# Substitutions in a minibinder against a Streptomyces M48 metallopeptidase

The binder covered a surface where several strands, a helix and the C-terminal stretch of the target came together, with apolar side chains in the middle and charged ones around the rim. The target was an M48 family metallopeptidase from Streptomyces, possibly a single domain of it, and the binder was a 63-residue miniprotein.

Target sequence: MVSGASFGYLGRRHRLRVVAAEPGTRVRLHQGWLELPRPDSPRVGARLIADWYTARGVDWMTARMRLLAARAGVAPGGIVVRDLNERWGACDPDGTITVHWALMQLPPALVDLVLVHELTHLAVPAHGPAFRRRMRLALGDLEGLEHRFAQAEPDLWRGAV

Starting binder: RPPFRFFRHFFFDDDDDEYSKLLNEARRVFSSPSSSEEEQTAAFMKFLRFQLKKSSRRRRRRR

The predicted pose of the binder on its target:
């Protein structure tokens, strides 16, 4: 029988544990575990975990985006954290930055890579040398971060589809 | 749920059959009064590992 696996949160691994579903029990990090209240089905369980990442992402990435936006001298219209299928982020025409909740599994430096990428679209719409120069100014070792992201990406959990 | 068509079963592949098996297995474990937290966790993670493996194959087969 396969024992519990681990889930990332800001680059740290936490084993998952299904626990009794008492009233008021929620997904949480507790005593080194990612606790999941026993769901009616594994799809519900997966959705509860995705919702937890979404809530954590709203809190953490909003604060982080404000810092990164100030450094880059741009003013995003806001942040939305949700499922984005195959994409990690988007910059809408009204300046709203949308990011995938699954990014919350990554170390902060790799989350920054995506946030800065989307923020940079507010100043330079198209990818190219100017876009990459702004990325390097904000992040430093852009190519190193991109390599780390590529190595981590295949192992990220994106929900039960 | 898929559309109601007379070819519905021909659209399912082995991955869909295994998905249904793992989903139903986890539901049985979750509903059992005698199942342990370890059994519940294992059934849940078996389902998720199948989903992760399926997702990785789709990403590799692109552009």
């Amino acid at each position: 029988m396969v024992s519990g696996a681990s889930f990332g949160y800001l680059g740290r691994r936490h084993r998952l544990r299904v626990v009794a579903a008492e009233p008021g029990t929620r997904v949480r990090l507790h005593q080194g575990w990612l606790e999941l209240p026993r769901p009616d089905s594994p799809r519900v369980g997966a959705r509860l975990i995705a919702d937890w990442y979404t809530a954590r992402g709203v809190d953490w990435m909003t604060a982080r985006m404000r810092l990164l936006a100030a450094r880059a001298g741009v003013a995003p219209g806001g942040i939305v954290v949700r499922d984005l299928n195959e994409r990690w982020g988007a910059c809408d025409p009204d300046g709203t930055i949308t990011v995938h909740w699954a990014l919350m599994q990554l170390p902060p430096a790799l989350v920054d890579l995506v946030l800065v990428h989307e923020l940079t679209h507010l100043a330079v719409p198209a990818h190219g040398p100017a876009f990459r120069r702004r990325m390097r100014l904000a992040l430093g070792d852009l190519e190193g971060l991109e390599h780390r992201f590529a190595q981590a990406e295949p192992d990220l959990w994106r929900g039960a589809v | 749920r898929p559309p109601f068509r007379f070819f519905r079963h021909f659209f399912f592949d082995d991955d869909d059959d295994e998905y249904s098996k793992l989903l139903n297995e986890a539901r049985r474990v979750f509903s059992s009064p005698s199942s342990s937290e370890e059994e519940q966790t294992a059934a849940f993670m078996k389902f998720l590992r199948f989903q992760l493996k399926k997702s990785s194959r789709r990403r590799r087969r692109r552009r």

All structures and binding outcomes here were predictions, with no affinity measurements behind them.

Binder helix 1 lay against target residues R38 to R43, while helix 2 ran from the target's strands to its C-terminal residues. Each mutant was compared with the parent sequence, meaning the best design up to that point.

## The end of helix 1 and the face of helix 2

The pair F30->D and M45->N was predicted to destabilize the complex severely, and no reliable binding mode emerged. Binder F30 had rested on target R38, P39, S41 and P42, and binder M45 on target A5, F7 and L16. Short polar side chains probably covered these patches poorly, although the two losses could not be separated.

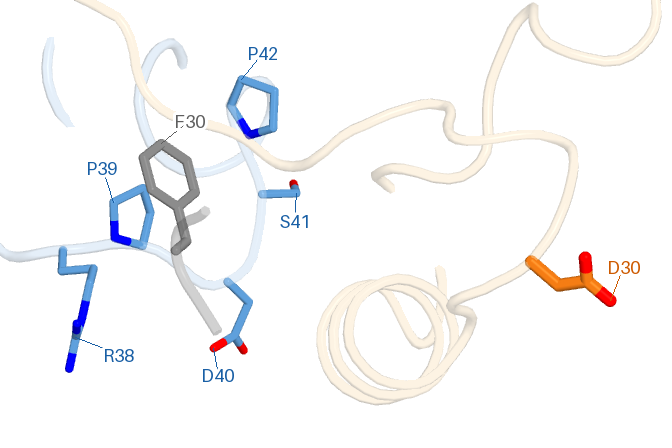
F30->D is overlaid on the parent's pose near target R38, P39 and P42, with the old side chain gray, the new one orange and target residues blue. Dashes in these pictures mark polar contacts in a single prediction; the text follows the consensus of the predictions, so the two can differ.

Combining F30->M, S32->F and R58->K was expected to reduce affinity sharply, again without a dependable pose. Binder S32, in a loop, had only grazed target R38, and binder R58 had no regular partner. Methionine kept position 30 apolar but lacked a flat ring, which was one possible explanation.

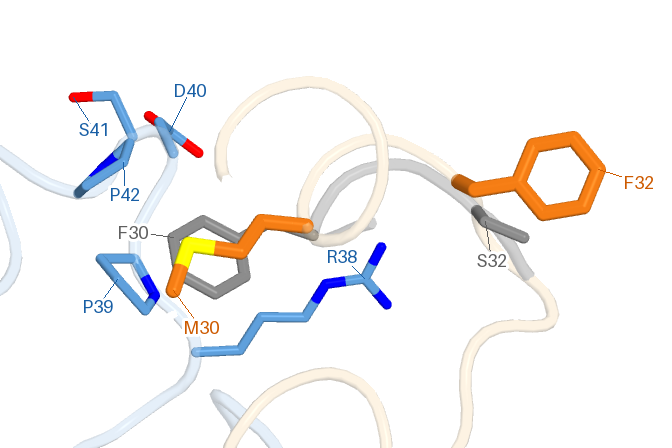
F30->M and S32->F are shown beside target R38 to P42.

M45->Y, L52->I and S56->F together were predicted to be tolerated, with no clear gain. Binder Y45 gave up target F7 and L16 but kept A5 and hydrogen-bonded to the G4 backbone. Binder I52 settled against target D155, L156 and W157, while F56 replaced a hydrogen bond to the target P154 backbone with packing. Gains and losses may have cancelled, and the parent sequence was kept.

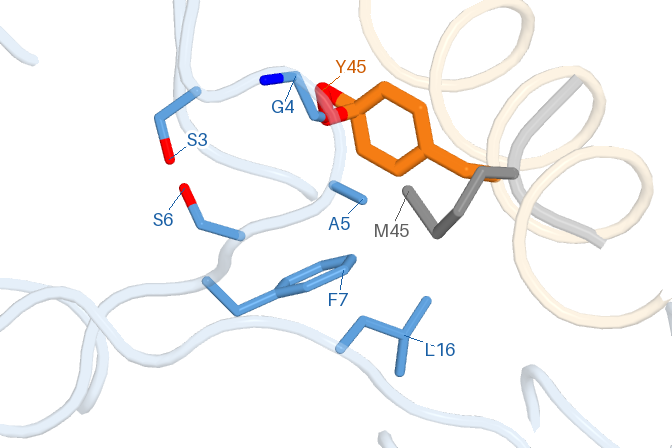
M45->Y is shown with target G4, A5, F7 and L16.

A mutant carrying S35->Y, Q40->E and S56->I was predicted to be highly damaging and could not be placed reliably. Binder Q40 had lain against target V18 and R38, with loop residue S35 just reaching R38. Since position 56 had already accepted phenylalanine, losing the serine's hydrogen bond seemed an insufficient explanation.

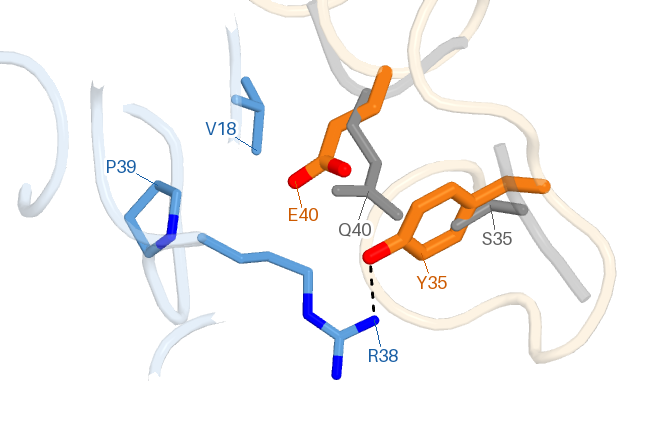
Q40->E and S35->Y are shown near target V18, R38 and P39.

With Q40->N and Q51->M, affinity was expected to fall steeply, and the binding mode became uncertain. Asparagine may have been too short to reach target V18 and R38. Methionine could not reproduce the side-chain hydrogen bonding of binder Q51, which had bonded to the target V161 backbone, but neither substitution was tested alone.

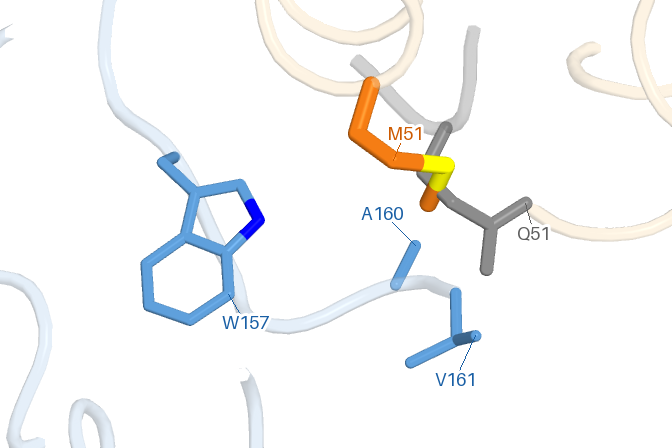
Q51->M is shown with target W157, A160 and V161.

The substitutions A26->M, E37->V and Q51->K were predicted to destabilize the complex greatly, leaving no trustworthy pose. Valine could not continue the salt bridge from binder E37 to target R17. Methionine may also have crowded target P42, which the small binder A26 had touched, and lysine added positive charge to an already basic helix.

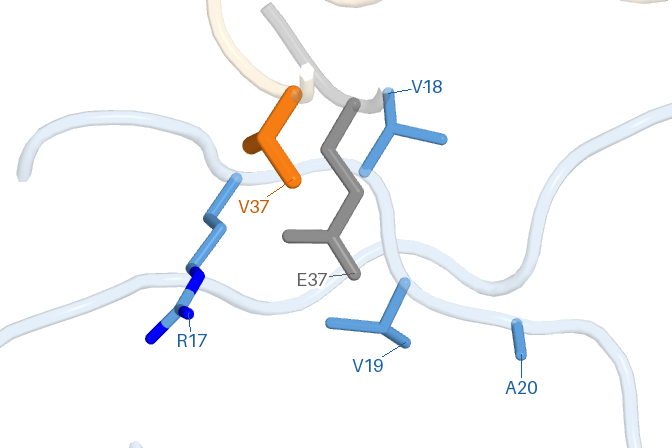
E37->V is shown beside target R17, V18, V19 and A20.

## The central pocket and its charged rim

F44->L with R58->D was predicted to be very damaging. Binder F44 had filled a pocket between target L16 and L36 on the strands and P42, G45, A46 and I49 opposite. Leucine kept L16, L36 and P42 and touched V18, but no longer reached the helix residues G45, A46 and I49. Position 58 had no lasting contact in either form, so an underfilled pocket was the likelier cause, though the charge reversal could have contributed.

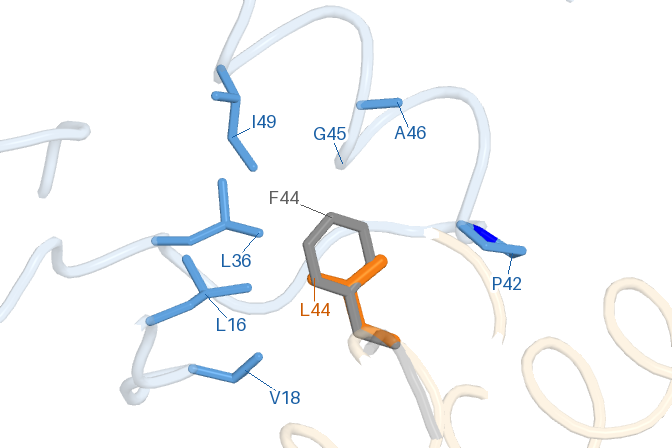
F44->L is shown among target L16, V18, L36, P42, G45, A46 and I49.

The pair L23->E and S56->R was expected to enhance affinity greatly. Binder E23 preserved the leucine's packing on target P42 and R43 and added a salt bridge to R43. Binder R56 retained the hydrogen bond to the target P154 backbone, packed on that proline and formed a salt bridge with D155. Elsewhere, binder R49 reached target G4 and binder Q51 hydrogen-bonded to target W157. Matching charges at two separate edges plausibly explained the gain, and this mutant became the parent sequence.

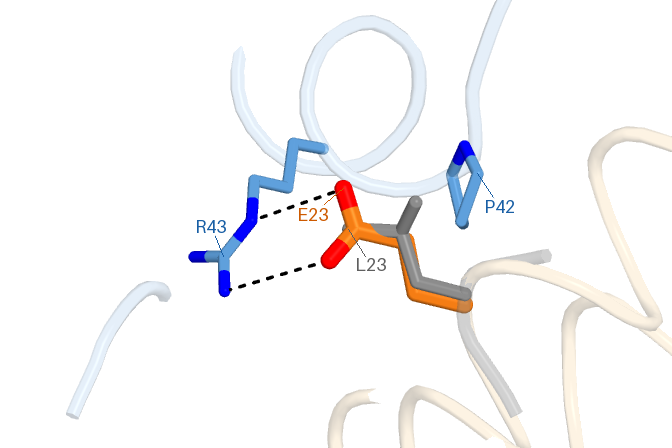
L23->E is shown with target P42 and R43.

Introducing T41->Q, M45->R and R58->N was predicted to destabilize the complex strongly, and no convincing pose was found. Binder T41 had packed on target L16 and R17 and hydrogen-bonded to the V18 backbone, a close fit that glutamine may have been too long to keep. Arginine at position 45 brought a charge to the apolar patch of target A5, F7 and L16. Binder R58 had been only a marginal contact.

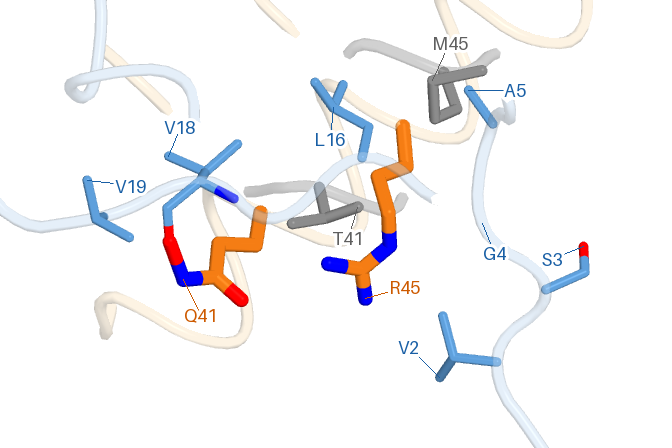
M45->R and T41->Q are shown near target G4, A5, L16 and V18.

Together, Q51->G, S55->D and R56->K were predicted to be advantageous. Binder G51 lost the hydrogen bond to target W157 and hardly reached A160, against which binder D55 now packed. Binder K56 kept the salt bridge to target D155 but lost its contacts with P154. These changes did not readily explain the improvement, though they suggested that glutamine was not essential at position 51. All three substitutions were carried into the new parent sequence.

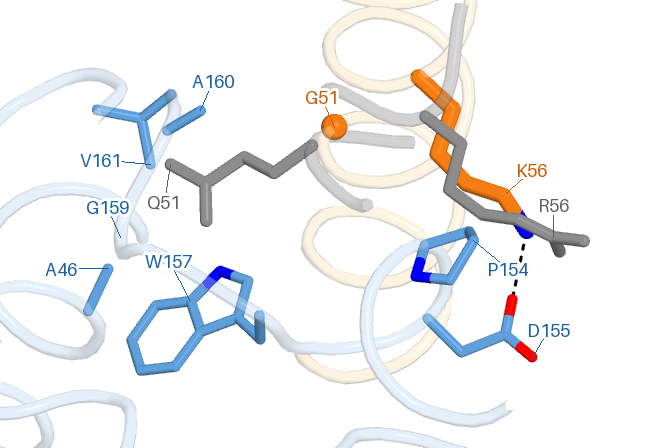
R56->K and Q51->G are shown with target P154, D155, W157 and A160.

## The flanks of the interface and the binder's termini

F30->Y, R49->K and R59->I in combination were expected to reduce affinity greatly. Binder Y30 packed on the same residues as the phenylalanine but lost the backbone hydrogen bond to target R38. Binder K49 no longer bonded to the target G4 backbone. Binder I59 left the interface, giving up the arginine's salt bridge to target E153 and hydrogen bond to the P154 backbone. Any of these polar losses could have mattered.

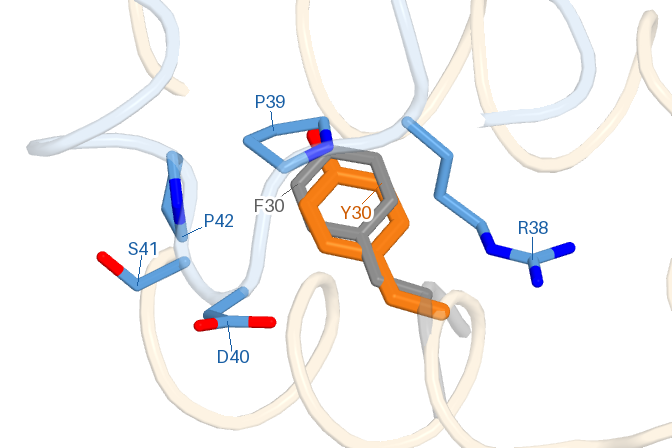
F30->Y is shown against target R38, P39, S41 and P42.

The substitutions R5->L, F7->S and H9->Y were predicted to leave affinity essentially unchanged. All lay in the binder's N-terminal loop and had no persistent contact with the target before or after. The parent sequence was retained.

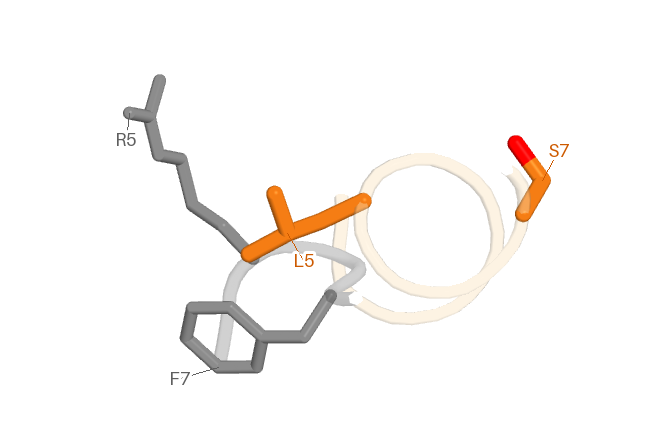
R5->L and F7->S are shown with the old binder overlaid on the new pose and no target residue close enough to draw.

Pairing F30->Y with R62->A was predicted to be severely damaging. Once more binder Y30 kept its packing and lost the backbone hydrogen bond to target R38, while alanine removed the salt bridge from binder R62 to target E86. The recurrence suggested that the tyrosine's hydroxyl suited this site poorly, although it was never introduced alone.

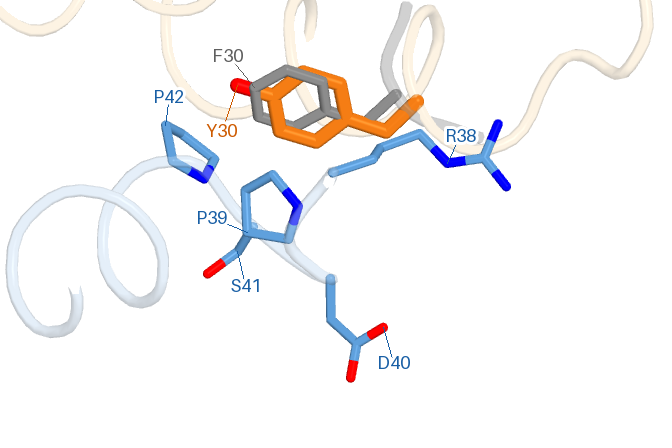
F30->Y is shown beside the target loop from R38 to P42.

The mutant with F47->Y, R59->W and R62->A was expected to reduce affinity. Binder Y47 kept target P42 but lost R43 and V161. Binder W59 packed on target E86 instead of pairing with E153, and the salt bridge from position 62 was again absent. Because this mutant also carried R62->A yet fared less badly, F30->Y probably contributed to the previous, larger loss.

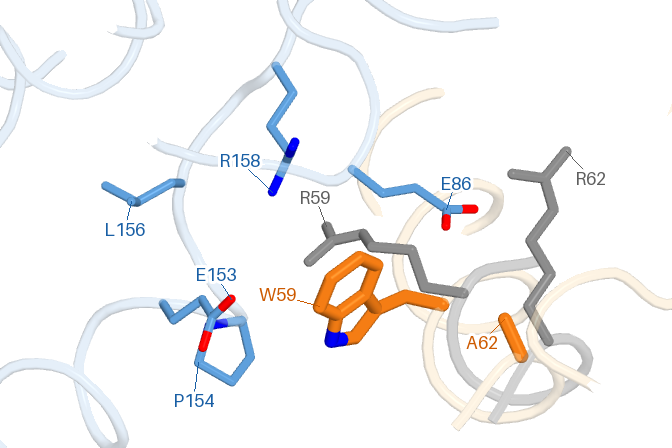
R59->W and R62->A are shown with target E86, E153, P154 and R158.

R5->L with F6->H was predicted to be tolerated, without benefit. Neither binder position engaged the target consistently in either sequence, which fitted an N-terminal loop lying outside the interface. The parent sequence stayed in place.

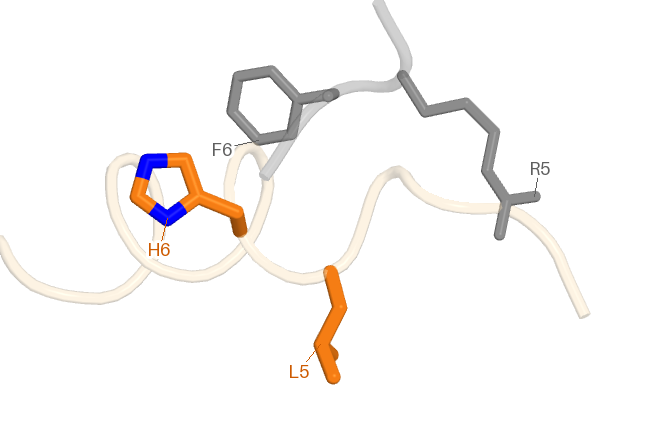
R5->L and F6->H are shown with the old binder superposed on the new pose and no target residue within drawing range.

## Helix 1 and its neighbors on helix 2

For Y19->V, E23->W and S35->D, the prediction was a large destabilization of the complex, with no dependable pose. Tryptophan could not maintain the salt bridge from binder E23 to target R43 and may have been too bulky beside P42. Valine shortened a side chain that had reached target V161, while binder S35 had been peripheral.

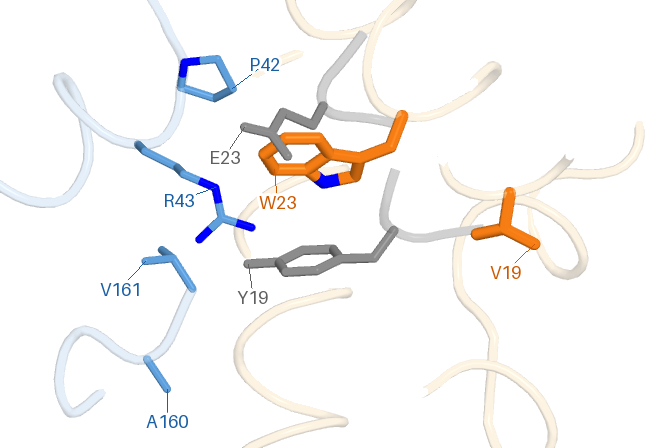
E23->W and Y19->V are overlaid on the parent's pose near target P42, R43, A160 and V161.

R27->L, Q40->E and L48->Y were together predicted to have little effect on affinity. Binder L27 packed on target S41 and P42, and binder Y48 kept the leucine's contacts with target F7 and W157. Binder E40 added a salt bridge to target R38, but the backbone hydrogen bond from binder F30 to that arginine disappeared, perhaps offsetting it. Glutamate could thus be accommodated at position 40, casting doubt on its part in the earlier loss with S35->Y and S56->I. The parent sequence was not replaced.

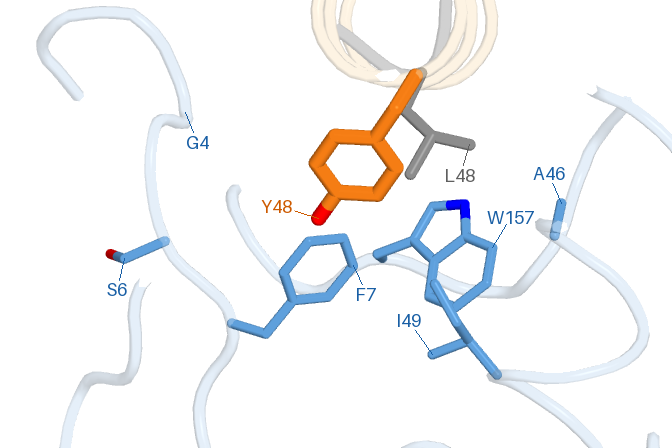
L48->Y is shown among target F7, A46, I49 and W157.

The combination R27->A, F30->L and F47->L was predicted to destabilize the complex. Binder L30 kept the backbone hydrogen bond to target R38 but no longer packed on it, and binder L47 lost target R43. Position 27 remained marginal, while binder E23 and A26 lost their packing on target P42. New hydrogen bonds from binder S32 and S35 to target R38 apparently did not compensate for the smaller side chains.

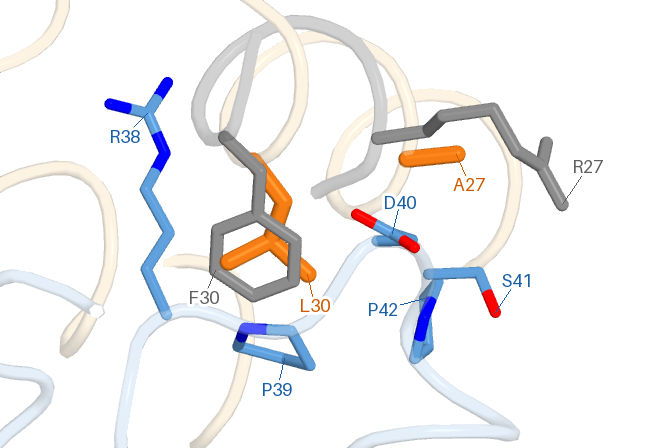
F30->L and R27->A are shown beside target R38 to P42.

## The interface as a whole

The best design differed from the start by L23->E, Q51->G, S55->D and S56->K. It had a confidently modelled interface and was expected to bind far more strongly than the starting binder.

Final binder: RPPFRFFRHFFFDDDDDEYSKLENEARRVFSSPSSSEEEQTAAFMKFLRFGLKKDKRRRRRRR

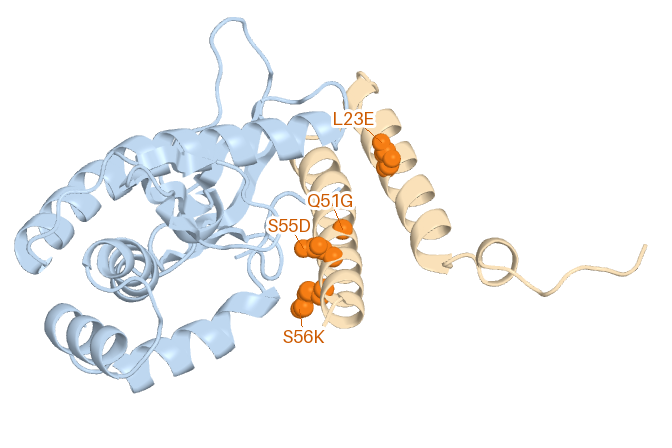
The final complex is shown with the target pale blue, the binder pale orange and the side chains that differ from the start as orange spheres.

The predictions favored an apolar center built on three binder phenylalanines: F44 in the pocket between the target's strands and helix, F30 on the target loop from R38 to P42, and F47 against target P42, R43 and V161. Binder positions 45 and 48 suited large, uncharged side chains near target A5, F7 and W157, and each accepted tyrosine in a mutant with other changes. The best design also kept a small A26 beside target P42 and T41 at the target V18 backbone.

Around this center, the predictions favored complementary charges. Binder E23 and E37 faced target R43 and R17, while binder K56, R59 and R62 faced target D155, E153 and E86. Position 56 formed its salt bridge as either lysine or arginine, and G51 and D55 were favored as a set with the lysine.

Since substitutions always came in groups, the cautions for single positions remained inferences. The predictions disfavored replacing the three phenylalanines, even with leucine or tyrosine, placing asparagine or arginine at position 45, and removing the salt bridges at the rim. Changes to the binder's N-terminal loop offered no predicted benefit.